# Sequence changes in a minibinder against ribosomal protein bL9

Target, bacterial large ribosomal subunit protein bL9: MKIILLKDIPKVGKKYDIKNVADGYALNLLIPKGLAQIATSQSEKNIELMKSKDMVERKIQVELLLKNLEVIKTLVINLKEKANEKGHLFAGITKERLVEEIIKTARLNLDPESIILEKPIKEIGEYKVAVEVLGKRAEFAVVVEAK

Starting binder, 83 residues: SEQEERRRRLRRYGRKIIEAVREGDYLDALVLVIRLSDLDDNNDLIQALFDAVFDYIESGMSPEDFEEFERKVNELIEEAKRQ

The site comprised a target helix bearing basic (K51, R58, K59) and nonpolar (M55, V62, L65, L66) side chains, together with nearby target residues K14, L134 and K136. The binder met it with helices 2 and 3. All structures and outcomes here were computed, and none was measured. Each mutant was made from and compared with the best design so far, called the reference.

## 1. D28F/N43I

Binder D28 formed a salt bridge with target K136, and N43 grazed target M55. The mutant's predicted grip was far looser than before. It had no reliable pose; loss of the salt bridge may have contributed, but neither change was tested alone.

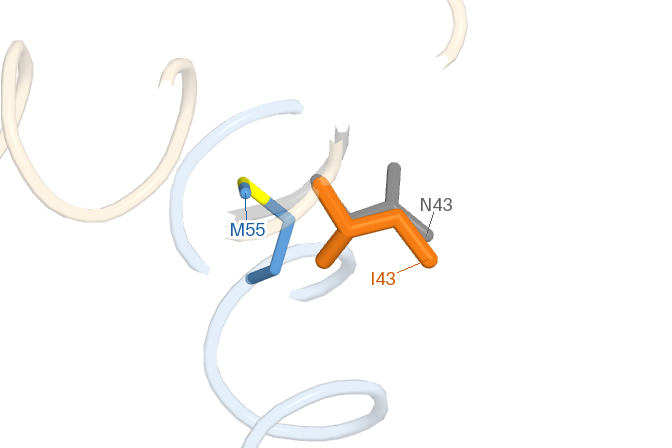
N43I overlaid on the reference pose near target M55, with the old side chain gray, the new one orange and target residues blue. Throughout, dashed lines are the polar contacts of just the one model drawn; the text follows the consensus of the predictions, so the two can differ.

## 2. Q47N

Binder Q47 hydrogen-bonded to the backbone of target K51 and lay against target M55. The mutant gained predicted affinity and became the reference. N47 kept that hydrogen bond and added one from its own backbone to target R58. Binder D38 gained a salt bridge with target K59, although binder K72 approached the like-charged target K14. The shorter amide may have let the helices settle together better.

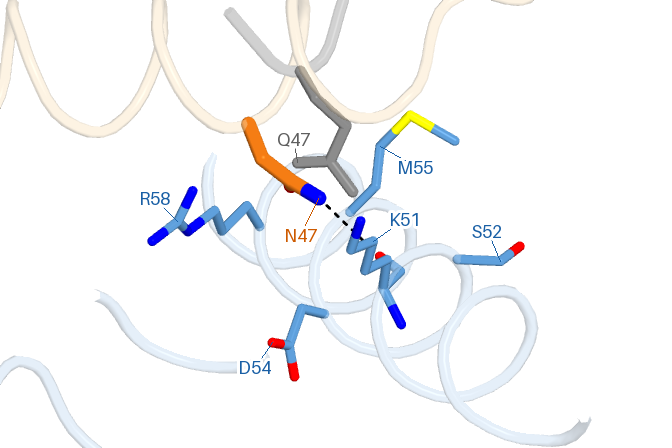
Q47N with target K51, M55 and R58.

## 3. Y26D/S37K/F50D/K72E

Binder Y26 contacted target L134, S37 hydrogen-bonded to target K59, F50 rested on target R58 and K59, and K72 lay near target K14. With these changes, the binder was predicted to bind far less strongly. No dependable pose emerged. Removing two aromatic rings and placing a lysine beside target K59 were plausible causes.

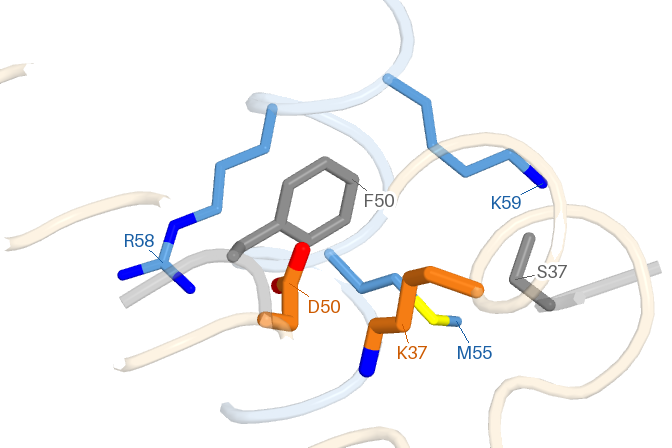
F50D and S37K overlaid on the reference pose, with target M55, R58 and K59.

## 4. N47Q/F50Y

Binder N47 hydrogen-bonded to target K51 and R58, while F50 leaned on target R58 and K59. Introducing both changes greatly weakened modelled binding. Q47 only brushed target M55 and R58, and Y50 retained only the R58 contact. Undoing Q47N probably contributed, leaving the role of the tyrosine hydroxyl unresolved.

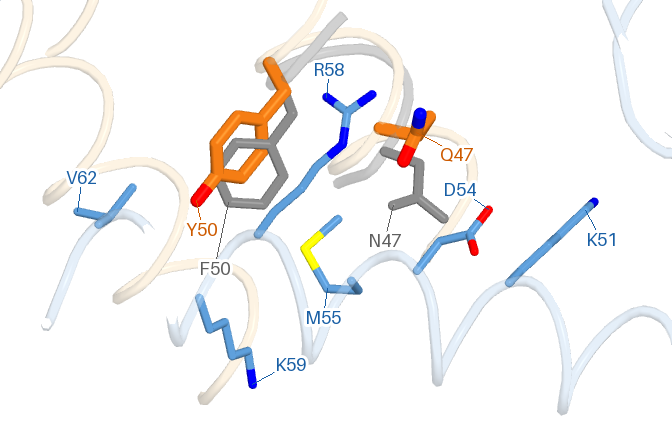
F50Y and N47Q with target K51, M55, R58 and K59.

## 5. Y26L/N43V

Binder Y26 lay against target L134, their backbones hydrogen-bonded, and N43 touched target M55. Predicted binding improved, and this mutant became the reference. L26 preserved both interactions, while V43 reached target K51 as well as M55. Valine may have suited the nonpolar parts of these side chains, though either change could have produced the gain.

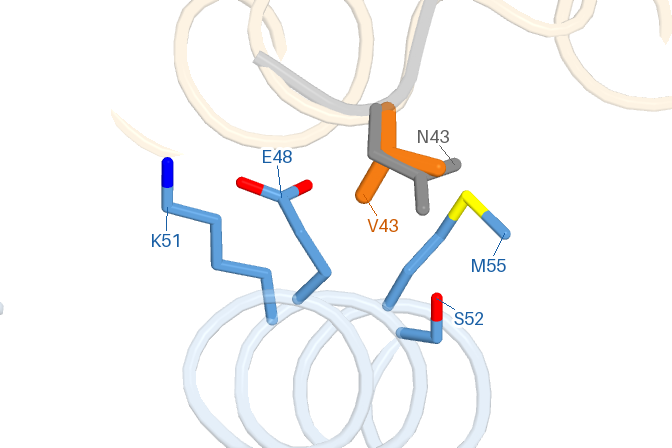
N43V with target E48, K51, S52 and M55.

## 6. N47G

Binder N47 hydrogen-bonded to target K51 and R58 and contacted target M55. The mutant's computed grip was looser. G47 merely skimmed M55, and a new contact between binder F54 and target R58 did not compensate. The lost hydrogen bonds and glycine's low helix propensity were likely reasons.

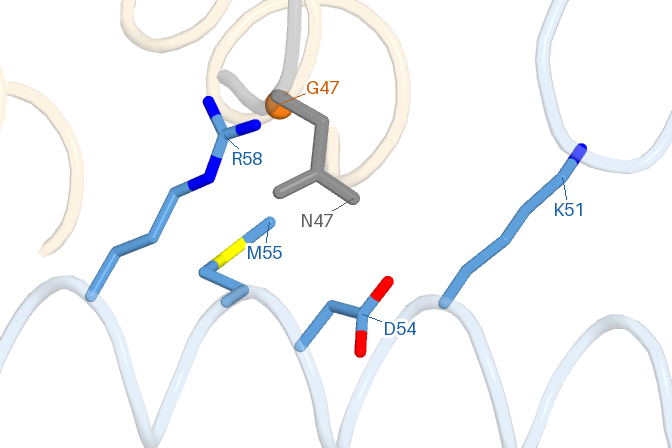
N47G with target K51, D54, M55 and R58.

## 7. L26D

Binder L26 met target L134 through packing and a backbone hydrogen bond. The mutant lost predicted affinity. D26 kept both interactions, and binder I57 also reached L134, so the contacts did not explain the loss. Shielding a carboxylate from water beside leucine may have been costly.

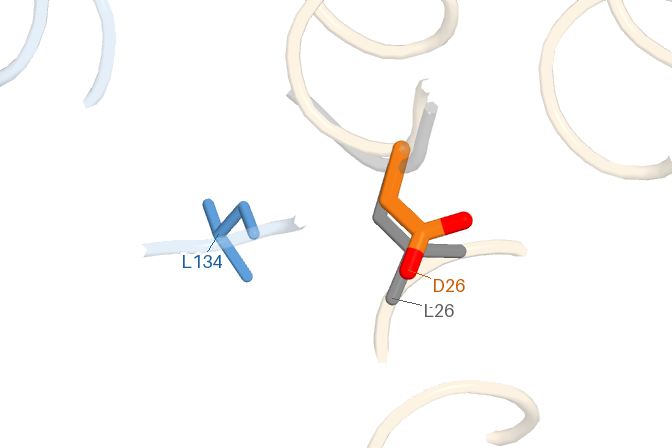
L26D with target L134.

## 8. D25L/L26F/D28E/N47D

Binder D25 grazed target L134 and G135, L26 adjoined target L134, D28 paired with target K136, and N47 engaged target K51, M55 and R58. Bearing all four changes, the binder was expected to bind much less strongly. Its placement was uncertain, and no single change could be blamed. Aspartate at 47 would, however, lack an amide to donate a hydrogen bond to the target backbone.

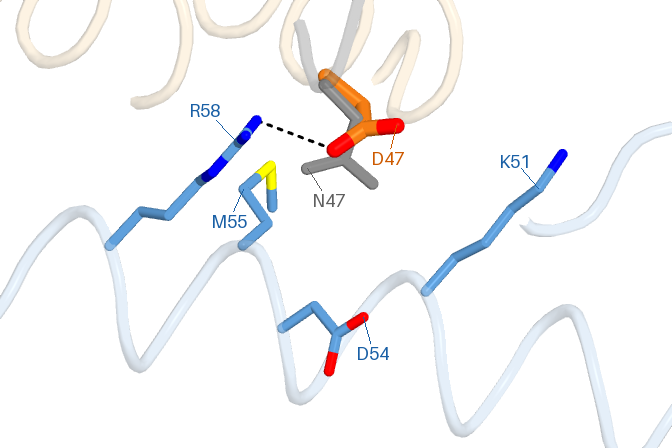
N47D with target K51, D54, M55 and R58.

## 9. L26D/D28E

Binder L26 sat against target L134, and D28 formed its salt bridge with target K136. With both replaced, modelled binding weakened. D26 retained the L134 contacts, but E28 scarcely met K136, which paired with binder D25 instead. Because L26D alone was unfavorable, the effect of the longer acid remained unclear.

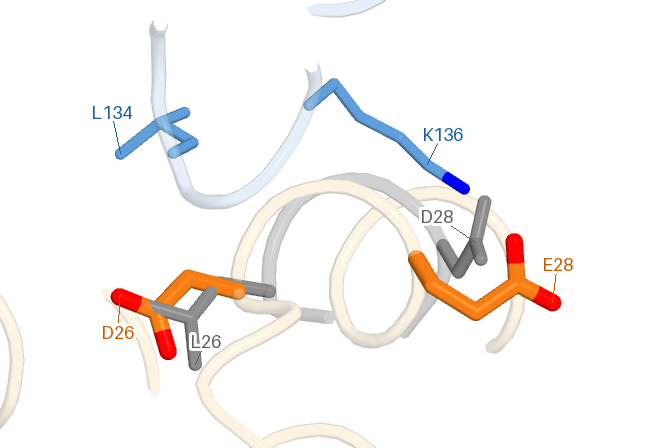
L26D and D28E with target L134 and K136.

## 10. F50E

The ring of binder F50 lay along target R58 and K59. Predicted binding was severely impaired. No credible pose was found, despite the basic residues available to glutamate. This suggested that the position depended on nonpolar contact with their hydrocarbon stems more than on charge pairing.

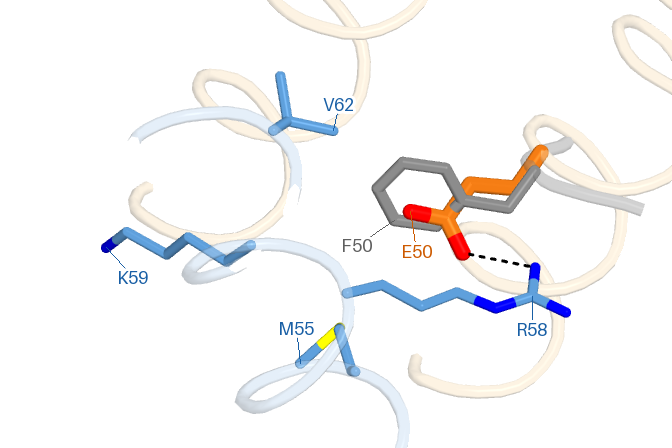
F50E with target M55, R58, K59 and V62.

## 11. R12E/V21A/I34V/D40E

Of these binder residues, only I34 had lasting contacts, with target K59 and V62. The predicted grip was about as tight as before, and the reference was retained. V34 kept both contacts, binder D25 paired with target K136, and binder S37 settled against K59. The smaller branched side chain apparently sufficed, although opposing effects could have cancelled.

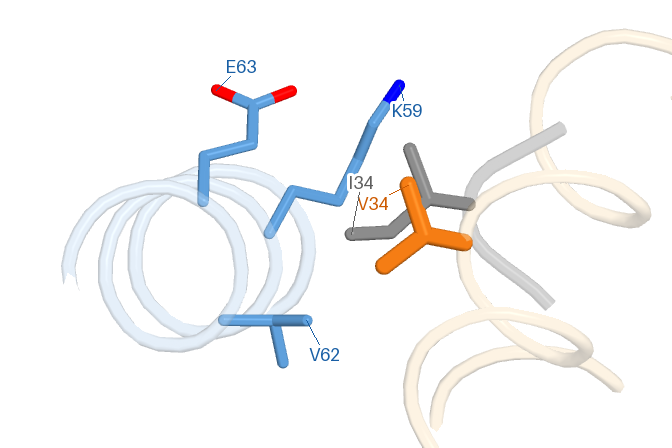
I34V with target K59, V62 and E63.

## 12. G24W/L27Y/S37Y/D44E

Binder G24 brushed target L134 and G135, and L27 nestled among target L65, L66, L134 and K136. Binder S37 hydrogen-bonded to target K59, and D44 paired with target K51. The mutant suffered a large loss of predicted affinity. It could not be placed reliably, perhaps because three added aromatic rings crowded the interface.

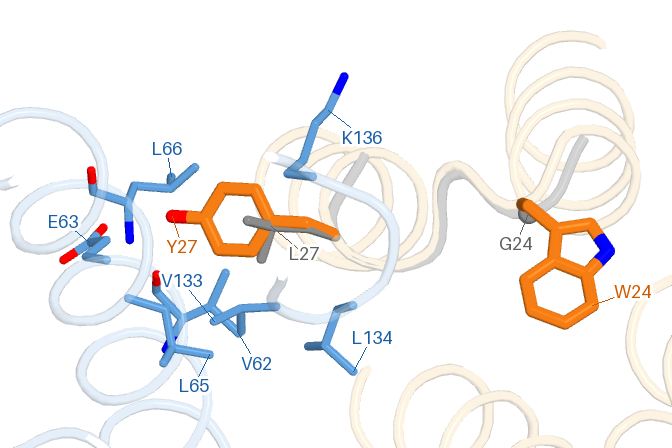
L27Y and G24W overlaid on the reference pose, with target L65, L66, L134 and K136.

## 13. A48D

Binder A48, in helix 3, had no persistent target contact. Carrying A48D, the binder was predicted to bind with similar strength, and the change was not kept. D48 likewise found no steady partner, consistent with a solvent-facing position.

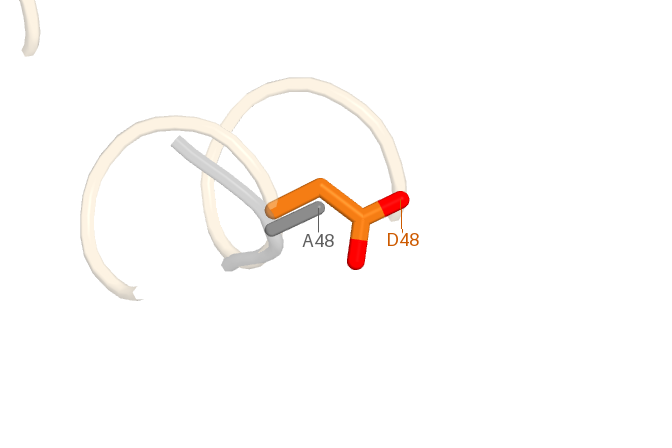
A48D, with no target residue close enough to be drawn.

## 14. L30A/F50H

Binder L30 touched target V62, and F50 rested on target R58 and K59. When both changes were introduced, computed binding weakened sharply. No trustworthy pose resulted. A shorter side chain and a more polar ring probably eroded the central nonpolar contact, in unknown proportions.

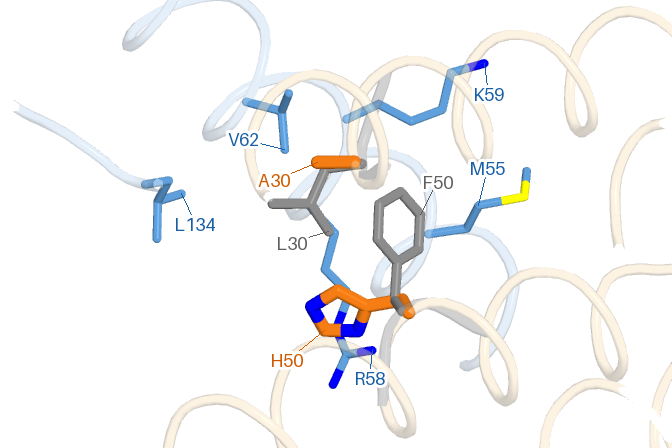
F50H and L30A overlaid on the reference pose, with target R58, K59 and V62.

## 15. L26G/A80G

Binder L26 adjoined target L134, whereas A80, in helix 4, had no stable target contact. Modelled binding was greatly impaired. G26 kept the backbone hydrogen bond but lost the packing. Other contacts shifted, with binder L30 leaving target V62 and binder N47 leaving target M55. The two glycines may also have destabilized their helices.

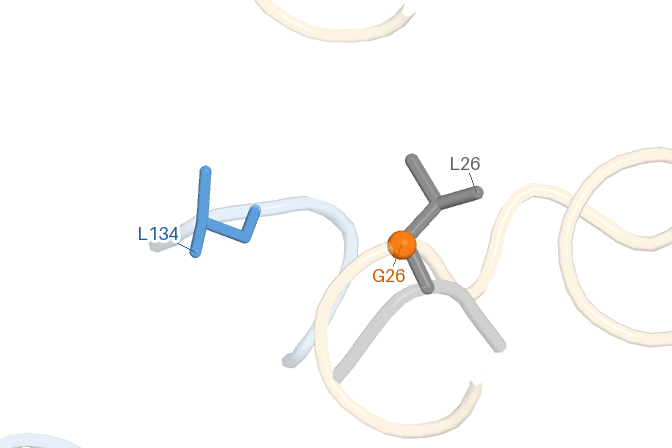
L26G with target L134.

## 16. R12E/I46S/A48D/F54Y

Binder I46 lay against target M55, while R12, A48 and F54 had no steady target partners. The predicted grip was tighter, and this mutant became the reference. S46 still met M55, D48 formed a salt bridge with target K14, Y54 grazed target L134, and E12 remained unengaged. Binder N47 added a hydrogen bond to target R58, and binder F50 shifted from target K59 to V62. The salt bridge may have helped, but A48D alone had been neutral, so the gain could not be assigned to one change.

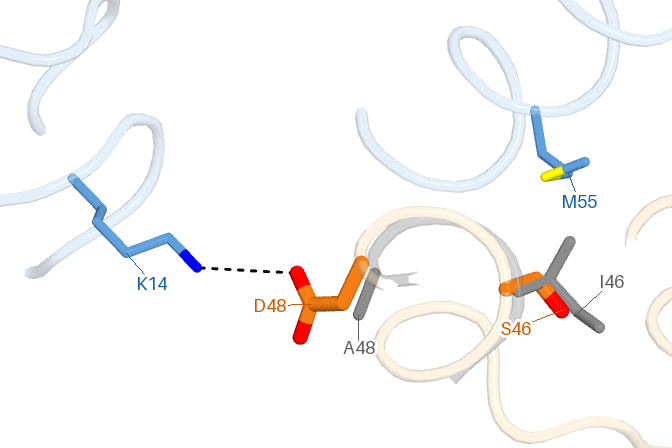
I46S and A48D with target K14 and M55.

## The final design and the target's preferences

Mutant 16 was the best design, with far stronger predicted binding than the start and a confidently modelled interface. It carried R12E/Y26L/N43V/I46S/Q47N/A48D/F54Y.

Final binder: SEQEERRRRLREYGRKIIEAVREGDLLDALVLVIRLSDLDDNVDLSNDLFDAVYDYIESGMSPEDFEEFERKVNELIEEAKRQ

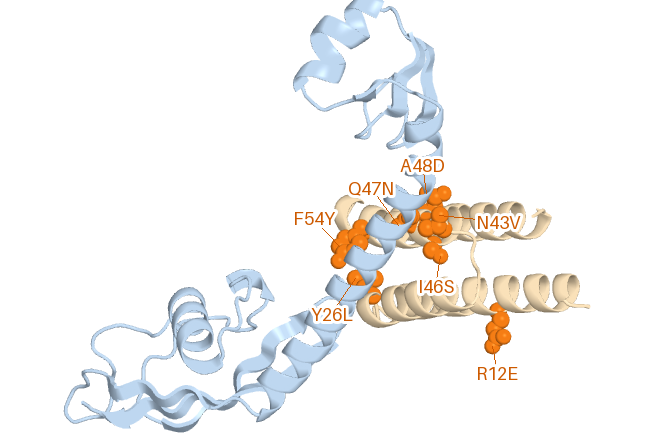
The final complex, with the target pale blue, the binder pale orange and side chains that differ from the start as orange spheres.

The predictions favored a nonpolar face on binder helix 2, where L26, L27, L30, V31 and I34 covered target V62, L65, L66 and L134, and the backbones of positions 26 and 27 hydrogen-bonded to target L134. On helix 3, they favored phenylalanine at 50 against target R58 and a short amide at 47 to reach the backbone of target K51. Around this core, binder D28, D38, D44, D48 and D51 paired with target K136, K59, K51, K14 and R58, respectively, although no individual bridge was shown to be necessary.

Valine at binder positions 34 and 43 and serine at 46 were accommodated alongside other changes. The predictions argued against acids at 26 or 50 and glycine at 47. Less certainly, because the changes came in groups, they also disfavored trimming positions 26 or 30, replacing D28, putting tyrosine or histidine at 50, and adding bulky rings at 24, 27 and 37.